An arginine projecting from a helix marks this site on the target, a DUF4258 domain-containing protein from Campylobacterota. The starting binder, an antibody Fv, meets it with acidic side chains from the heavy chain. Every structure and effect described here comes from computational prediction, with no measurement of binding behind it.

Target sequence: MREAVYIGNIEWRQHALERMLQRGISRNEVKLAIQNGEILERYESDIPFPGALFFHFFTKTIHVVASFDEEEKRIYIITAYIPNNEYFDDDLKTRRRDEN

Starting binder: VH: EVKLHQSGAELVNPGASVKISCKAPGYNFPLNEYEWVKQRPGHGLEWIGEIDAADGLTNYNEKFKDKATFTADTSSNTAYMQLSSLTSDDSAVYYCAKNDLVYWGQGTTVTVSS VL: DIELTQSPSSMYASLGERVTITCKASQDVSDYLNWFQQKPGKSPKTLIYHATNLMDGVPSRFSGSGSGQDYSLIISSLEFEDMGIYYCLQNDGLRYTFGGGTKLELK

The predicted pose of the binder on its target:
């Protein structure tokens, strides 16, 4: 799934790129997260394509949500962000549970 | 399937504020972002903006940045839009949506009385 | 902002007729183009996402086509329940935009 083949075939829609710029996240950081990051969650029944949440630390911690078109061997970047404790536990990997 | 549930209709005075809620059922990929849309009778649809509930980052349509304020509460899976300094031009149906405008709420009618 | 121009703005069609509605974008939107239907008093219902993908539960008589700046929604054989207003929207740009809509009425 994270093999070099589909890493080389990444779809970068303009909206996603602009939101990455607002967050200070580079394309290379996103590529590293998909290649080397820990998969925290899998979205096997997502449409149109199954996806995953990736965790990676290099100079900073990022999360990347991406989906994979098996037919076209293409990765779509859904979102990328810097996690914080408002929404994740101290490990920045586990979602804070619904308190209500 | 994602079903979004919005708060009920509002009848409000000019100059007041209103806060519309949008509740999403449970955890859904890729559902961190909430979109907001305005529809006035006969005027089509306008995208107001979005908030990413993952980190609170907003993206406002410039036309609405002094009108709308987005918040989100991940623990209750609820997003909010506050509209301020209401005028008759703000009377509309407001929709929340997810997955980049694929799933839509039922709409909230706001009527600004005179 | 990316401007979307729908044609026609309204039309009459007979049951069983093939209907084509077009949406032209002011720039290439790379298939990030959705179609939705709205009936009076109801919320939008997405029919097609990413130019050609049919949403679950949408009848197979609906299809999407096109690329780049030029997209179409096709109803292969019109049914009574298909009356309403059809919109395109693009979600490629930083700010999402909508077409002006096409009102489809029974002849």
């Amino acid at each position: 799934m994270r093999e070099a083949v589909y890493i080389g075939n990444i779809e970068w829609r303009q909206h996603a790129l602009e939101r990455m710029l607002q967050r200070g996240i580079s394309r290379n950081e996103v590529k590293l997260a998909i290649q080397n990051g820990e998969i925290l969650e899998r979205y096997e029944s997502d449409i149109p394509f199954p996806g995953a949440l990736f965790f990676h630390f290099f100079t900073k911690t990022i999360h990347v949500v991406a989906s994979f078109d098996e037919e076209e061997k293409r990765i779509y970047i859904i979102t990328a962000y810097i996690p914080n404790n408002e929404y994740f536990d101290d490990d920045l990997k586990t979602r804070r549970r619904d308190e209500n | 399937e994602v079903k979004l549930h919005q708060s009920g209709a509002e009848l409000v005075n000019p100059g007041a504020s209103v806060k519309i809620s949008c509740k999403a059922p449970g955890y859904n990929f890729p559902l961190n972002e909430y979109e907001w849309v305005k529809q006035r009778p006969g005027h089509g649809l306008e995208w107001i903006g979005e908030i990413d509930a993952a980190d609170g980052l907003t993206n406002y349509n410039e036309k609405f940045k002094d009108k709308a304020t987005f918040t989100a509460d991940t623990s209750s899976n609820t997003a909010y839009m506050q509209l301020s300094s209401l005028t008759s031009d703000d009377s509309a149906v407001y929709y929340c949506a997810k997955n980049d405008l694929v799933y839509w709420g039922q709409g909230t009618t706001v009527t600004v009385s005179s | 902002d990316i401007e979307l121009t729908q044609s026609p703005s309204s039309m009459y069609a007979s049951l069983g007729e093939r209907v084509t509605i077009t949406c032209k974008a002011s720039q290439d939107v790379s298939d990030y183009l959705n179609w939705f239907q709205q009936k009076p008093g109801k919320s939008p219902k997405t029919l097609i996402y990413h130019a050609t993908n049919l949403m679950d539960g949408v009848p197979s008589r609906f299809s999407g086509s096109g690329s780049g700046q030029d997209y179409s929604l096709i109803i292969s054989s019109l049914e009574f329940e298909d009356m309403g207003i059809y919109y395109c929207l693009q979600n490629d740009g930083l700010r999402y935009t909508f077409g002006g809509g096409t009102k489809l009425e029974l002849k």

The prefixes H: and L: mark the binder's heavy and light chains, each numbered sequentially, and unprefixed residues belong to the target. The central arginine is R19, paired with H:E33 and H:E50. Nearby, R23 pairs with H:D52 and H:D55, and R13 with H:D100, while CDR-L3 lies along R13 to E18. Each design is made from the baseline, the best binder so far, and compared with it.

Our model suggests that H:A54D, H:D55H, L:Y49R and L:N91Y together hinder recognition of the target. Originally, H:A54 rests on Y81, H:D55 pairs with R23, L:Y49 lies against P48 and L:N91 makes a backbone hydrogen bond to R13. The variant cannot be placed reliably, so its contacts are unknown. Putting charges at nonpolar contacts while removing a salt bridge is a plausible cause.

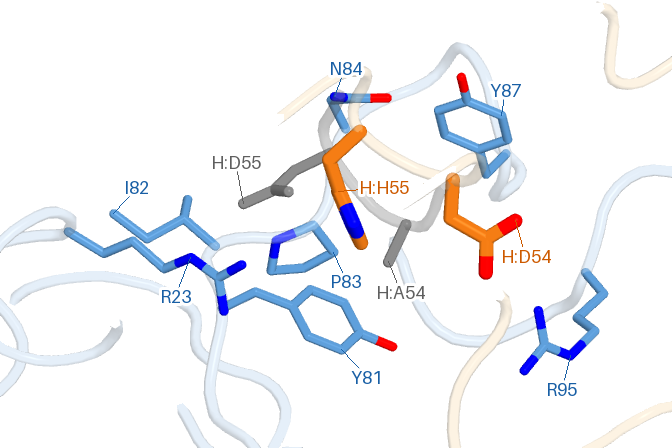
H:D55H and H:A54D near R23, Y81 and Y87, with old side chains in gray, new ones in orange and target residues in blue. Each close-up shows one of several predicted models, with close polar atoms joined by dashes; some don't hold up in repeat predictions, and the text doesn't count them.

For the variant with H:F29Y, H:P30N and L:Y96F, predicted affinity rises. In CDR-H1, H:Y29 keeps the aromatic contact with Y43, while H:N30 gives up the proline's faint touch on D46. L:F96 still leans on H15 but, lacking a hydroxyl, no longer hydrogen-bonds to R13 or H15. These contacts do not explain the gain. All three substitutions enter the baseline.

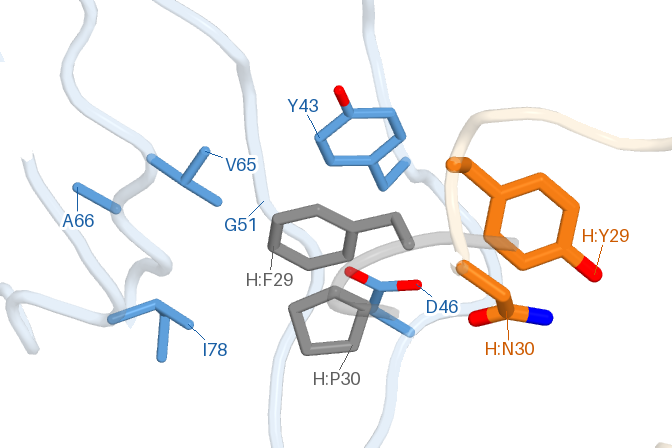
H:F29Y and H:P30N near Y43, D46 and V65.

The next design combines H:D55Y with H:Y103E and is predicted to bind more weakly than the baseline. H:Y55 trades the R23 salt bridge for contact with Y81, I82 and N84, and neighboring H:L57 lets go of R19. In CDR-H3, H:E103 presses on I47, which the tyrosine only grazed. Either the lost charge pair or a carboxylate beside a hydrophobic residue could be responsible.

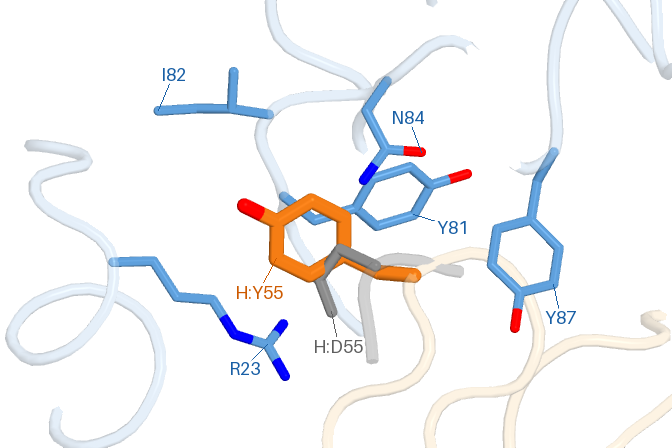
H:D55Y among R23, Y81, I82 and N84.

Were the binder to take on H:L57F and L:G93L, the expected result would be a large loss of binding. H:F57 adds Q22 to the leucine's contacts with R19 and R23, but the backbone hydrogen bonds from H:57 and H:T58 to R19 disappear. L:L93 keeps its backbone bond to H15 and reaches Q14. The extra bulk may dislodge the loops from the helix.

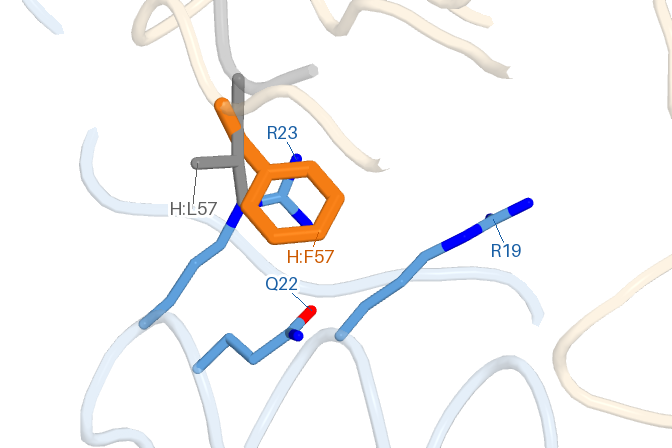
H:L57F beside R19, Q22 and R23.

The model suggests that L:D92Y enhances recognition. This CDR-L3 position retains its backbone-to-backbone hydrogen bond with H15, and the new ring settles against R13 and Q14. An aromatic face can cover the flat ends of arginine and glutamine side chains, which probably accounts for the gain, even though H:Y29 leaves Y43. The tyrosine is carried forward.

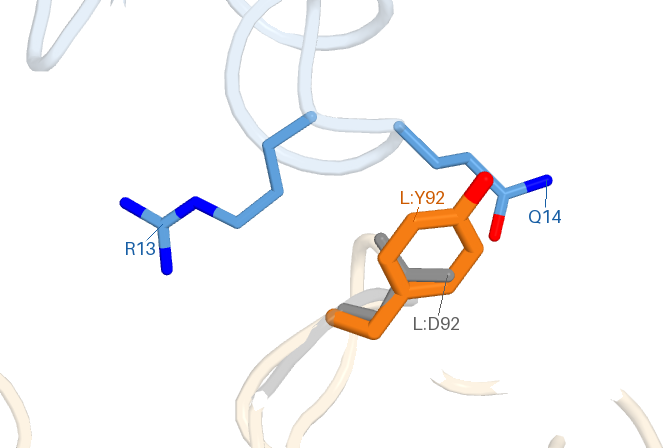
L:D92Y beside R13 and Q14.

With H:E33T and H:N99K, computed affinity rises. H:T33 surrenders the glutamate's salt bridge to R19 and has no persistent contact here. In CDR-H3, where asparagine only brushed I47, H:K99 lies along that residue, hydrogen-bonds to its backbone and pairs with D46. Lysine's hydrocarbon stem and charged tip seem well matched to this loop, although its effect is not separated from the threonine's. Both join the baseline.

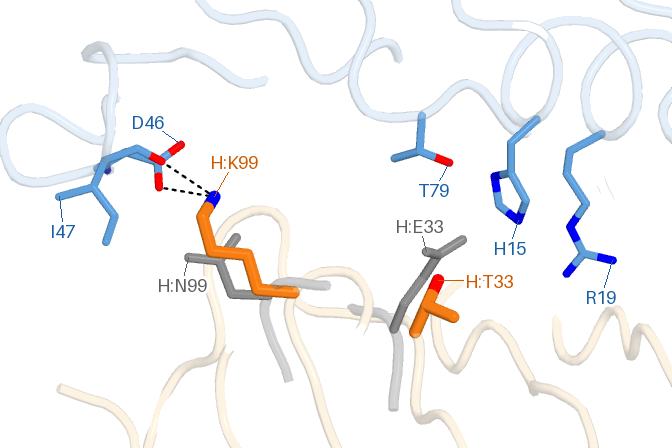
H:N99K and H:E33T with R19, D46 and I47.

A design carrying H:Y103R alone is predicted to bind more weakly. Arginine, like tyrosine, only skims I47, and H:E50 gains contact with H15. The contacts offer no clear reason for the decline.

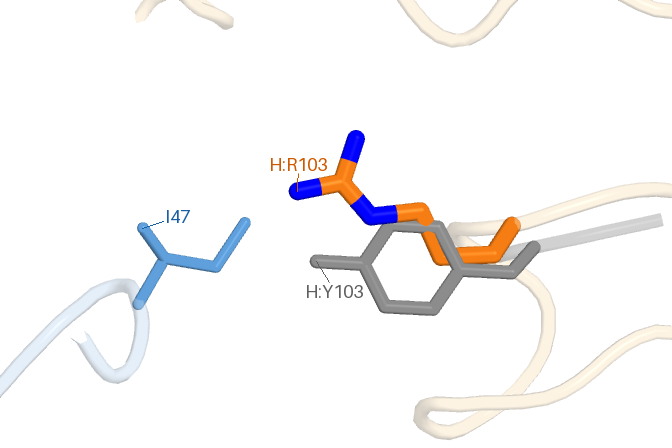
H:Y103R near I47.

Adding H:A54K, H:G56S and H:Y103F would leave modelled binding essentially unchanged. H:K54 rests on Y81 as alanine does. H:S56 and H:F103 lose marginal contacts with Y87 and I47, respectively, and H:N30 loses a hydrogen bond to D46. These positions appear to allow some variation, and the baseline stands.

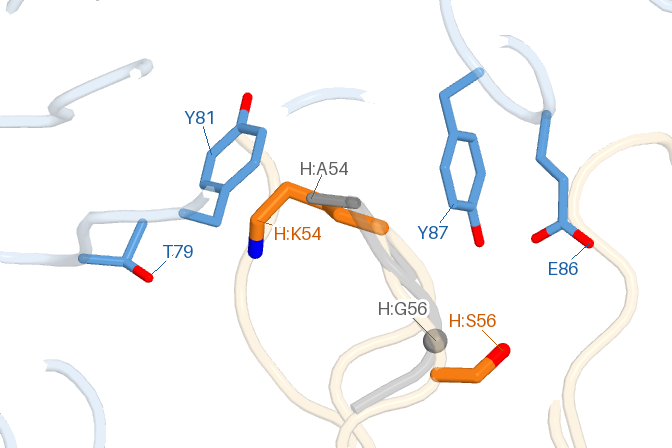
H:A54K and H:G56S near Y81, E86 and Y87.

Our model suggests that H:L101G, L:H50F, L:N91S and L:G93A jointly improve recognition. In CDR-L2, histidine scarcely reached Y76, whereas L:F50 nestles against P48, F49 and Y76, a nonpolar patch suited to a phenyl ring. L:S91 preserves the backbone bond to R13, L:A93 stays as lightly engaged as glycine, and H:101 has no lasting contact either way. R19 also gains a hydrogen bond from H:T33 and a salt bridge from H:D52. The phenylalanine is the most visible explanation, but the credit belongs to the set, which becomes the baseline.

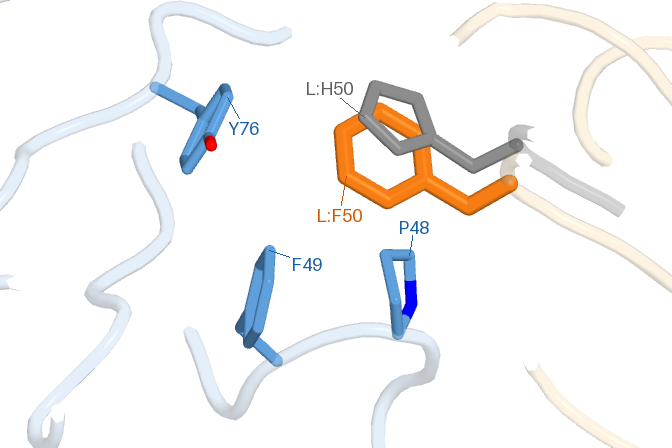
L:H50F beside P48, F49 and Y76.

For the variant with H:D100Y, L:Y32R and L:L94Y, predicted affinity falls sharply. In the baseline, H:D100 pairs with R13, L:Y32 covers E11 and R13, and L:L94 fits against H15, E18 and R19. No dependable arrangement emerges for the variant. Removing the acidic partner of R13 while placing another arginine beside it is likely to be costly, and the larger ring at L:94 may contribute.

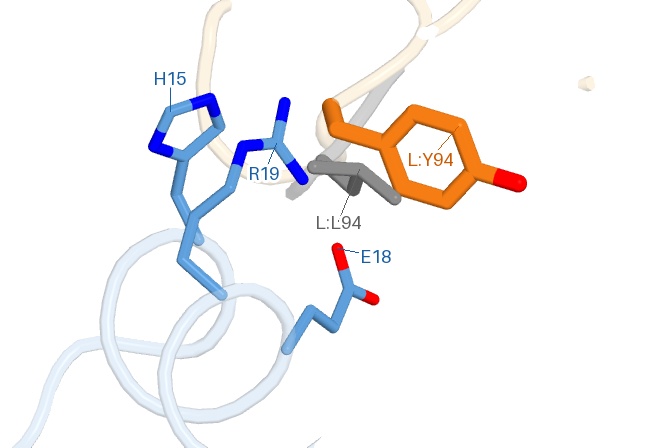
L:L94Y near H15, E18 and R19.

The design with H:Y29F and L:Y92N is expected to bind more weakly than the baseline. H:F29 loses hold of Y43. L:N92 maintains the backbone bond to H15 but no longer covers R13 and Q14, and H:K99 slips off I47. New CDR-H1 contacts with Y87 and R95 do not compensate. The result agrees with the earlier benefit of a ring at L:92.

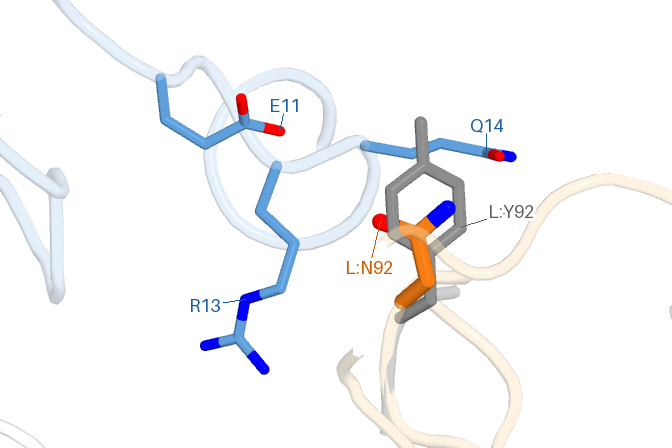
L:Y92N near E11, R13 and Q14.

Were the binder to adopt L:S91E, predicted binding would weaken. The backbone bond to R13 persists, as it does with asparagine and serine, and no salt bridge forms. The contacts leave the loss unexplained, though a long, charged side chain may be hard to accommodate here.

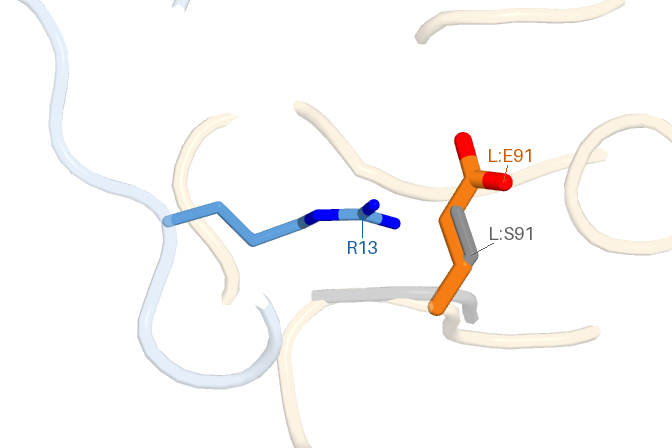
L:S91E beside R13.

The model suggests that H:G26D, H:Y29P, L:Y32V and L:L94Y together strongly hinder recognition. H:26 remains clear of the target, and H:P29 exchanges Y43 for L53 and R95. L:V32 keeps R13 but loses E11. L:Y94 contacts E18 and R19 but leaves H15, while H:T33, H:D52 and H:L57 all lose interactions with R19. Disruption around this arginine is a likely source of the damage.

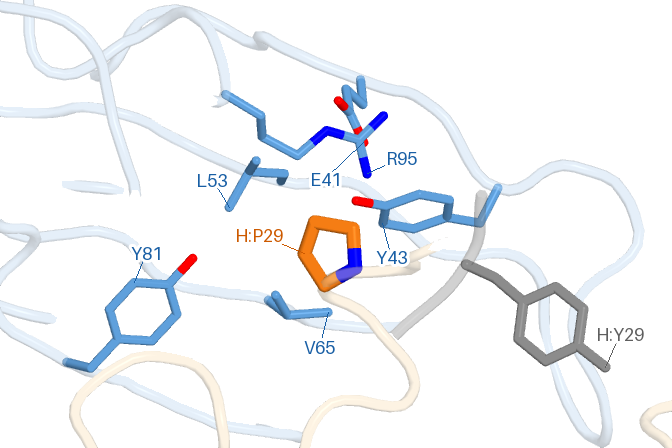
H:Y29P near Y43, L53 and R95, with the old binder superposed on the new pose.

With H:Y29F, H:N30D, H:E50D and L:L94F, computed affinity drops steeply. H:F29 leaves Y43, and H:D30 swaps contact with V65 for a salt bridge to R95. The shorter H:D50 still pairs with R19 but no longer reaches H15. L:F94 keeps E18 and makes a backbone bond to H15, yet loses R19, as do H:T33 and H:D52. Once more, a ring at L:94 accompanies a loosened hold on the helix, though other substitutions are present.

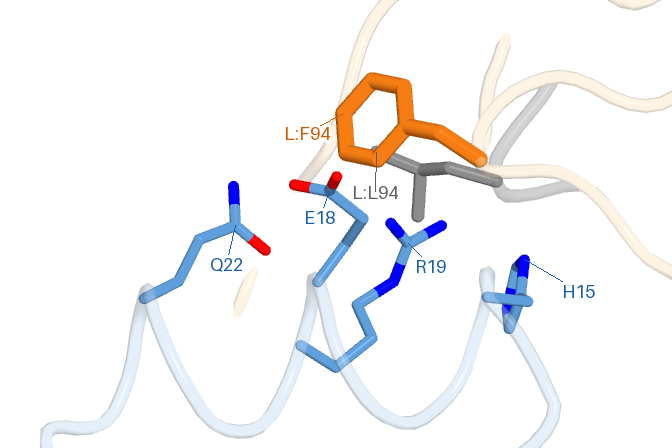
L:L94F among H15, E18, R19 and Q22.

A design with H:Y29P alone is predicted to bind about as strongly as the baseline, which is retained. Proline touches L53 instead of Y43, and H:Y27 picks up Y87 and R95. CDR-H1 seems able to find alternative contacts, so the earlier large loss involving this proline probably arose from its companions.

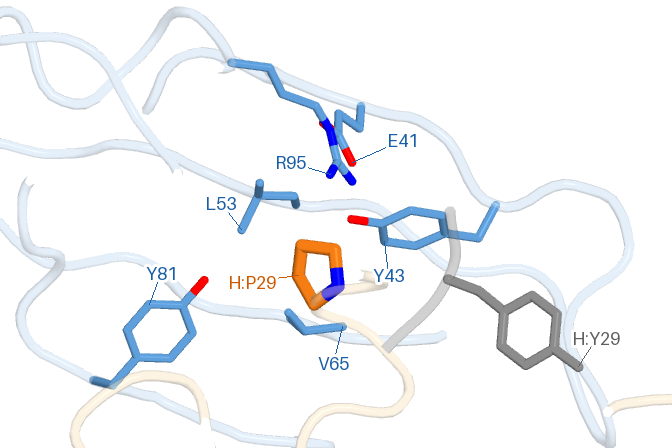
H:Y29P with Y43, L53 and V65, the old binder overlaid on the new pose.

Taking on H:Y29F, H:N30P, L:F50H and L:Y92E would bring a predicted loss of binding. H:F29 and H:P30 release Y43 and V65. L:H50 withdraws from P48 and F49 and only grazes Y76. L:E92 keeps Q14 and the backbone bond to H15 but loses R13 despite its opposite charge, and H:K99 leaves I47. Reduced aromatic packing by the light chain offers a reasonable explanation.

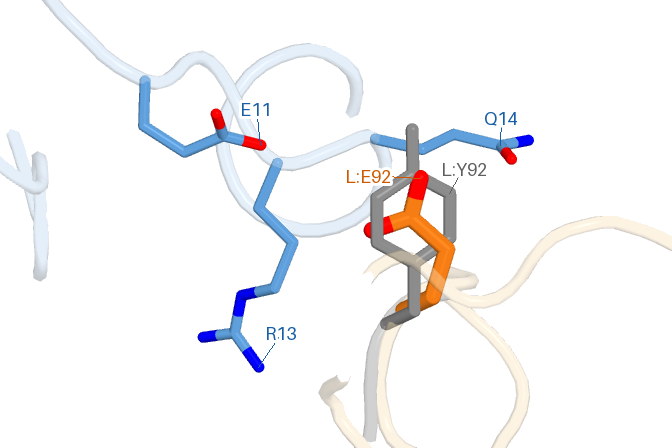
L:Y92E near E11, R13 and Q14.

The best design overall is the baseline established with H:L101G, L:H50F, L:N91S and L:G93A. It also carries H:F29Y, H:P30N, H:E33T, H:N99K, L:D92Y and L:Y96F. Its interface is modelled with confidence, and it is predicted to bind far better than the starting antibody.

Final binder: VH: EVKLHQSGAELVNPGASVKISCKAPGYNYNLNTYEWVKQRPGHGLEWIGEIDAADGLTNYNEKFKDKATFTADTSSNTAYMQLSSLTSDDSAVYYCAKKDGVYWGQGTTVTVSS VL: DIELTQSPSSMYASLGERVTITCKASQDVSDYLNWFQQKPGKSPKTLIYFATNLMDGVPSRFSGSGSGQDYSLIISSLEFEDMGIYYCLQSYALRFTFGGGTKLELK

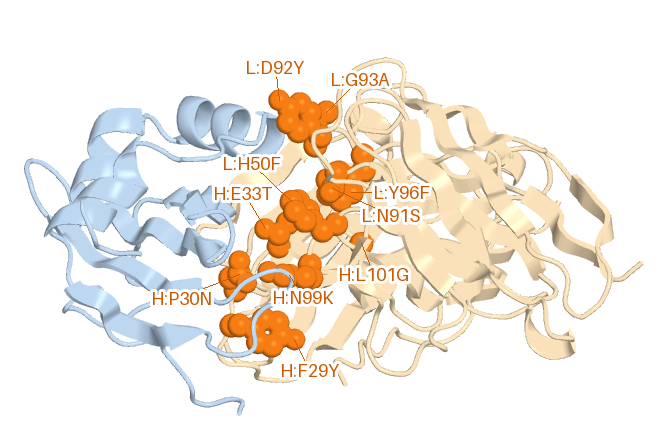
The final complex, with the target in pale blue, the binder in pale orange and side chains that differ from the start as orange spheres.

The predictions favor a binder that meets this target's arginines with acids: H:E50 and H:D52 at R19, H:D52 and H:D55 at R23, and H:D100 at R13. They also favor aromatic cover for R13 from L:Y32 and L:Y92, the latter being the only gain traced to a single substitution. The stretch from D46 to F49 appears to suit a lysine at H:99 and a phenylalanine at L:50, which also reaches Y76. Along the helix, the preferred design keeps leucines at H:57 and L:94 and small residues at L:91 and L:93, whereas H:29 and H:54 allow more freedom.

Glutamate at L:91 and arginine at H:103 are each disfavored on their own. On evidence from combined substitutions only, the predictions also argue against rings at H:57 or L:94, shortening H:E50, and removing the acids at H:55 or H:100. New contacts at the rim do not appear to repay a disturbed fit around H15 and R19.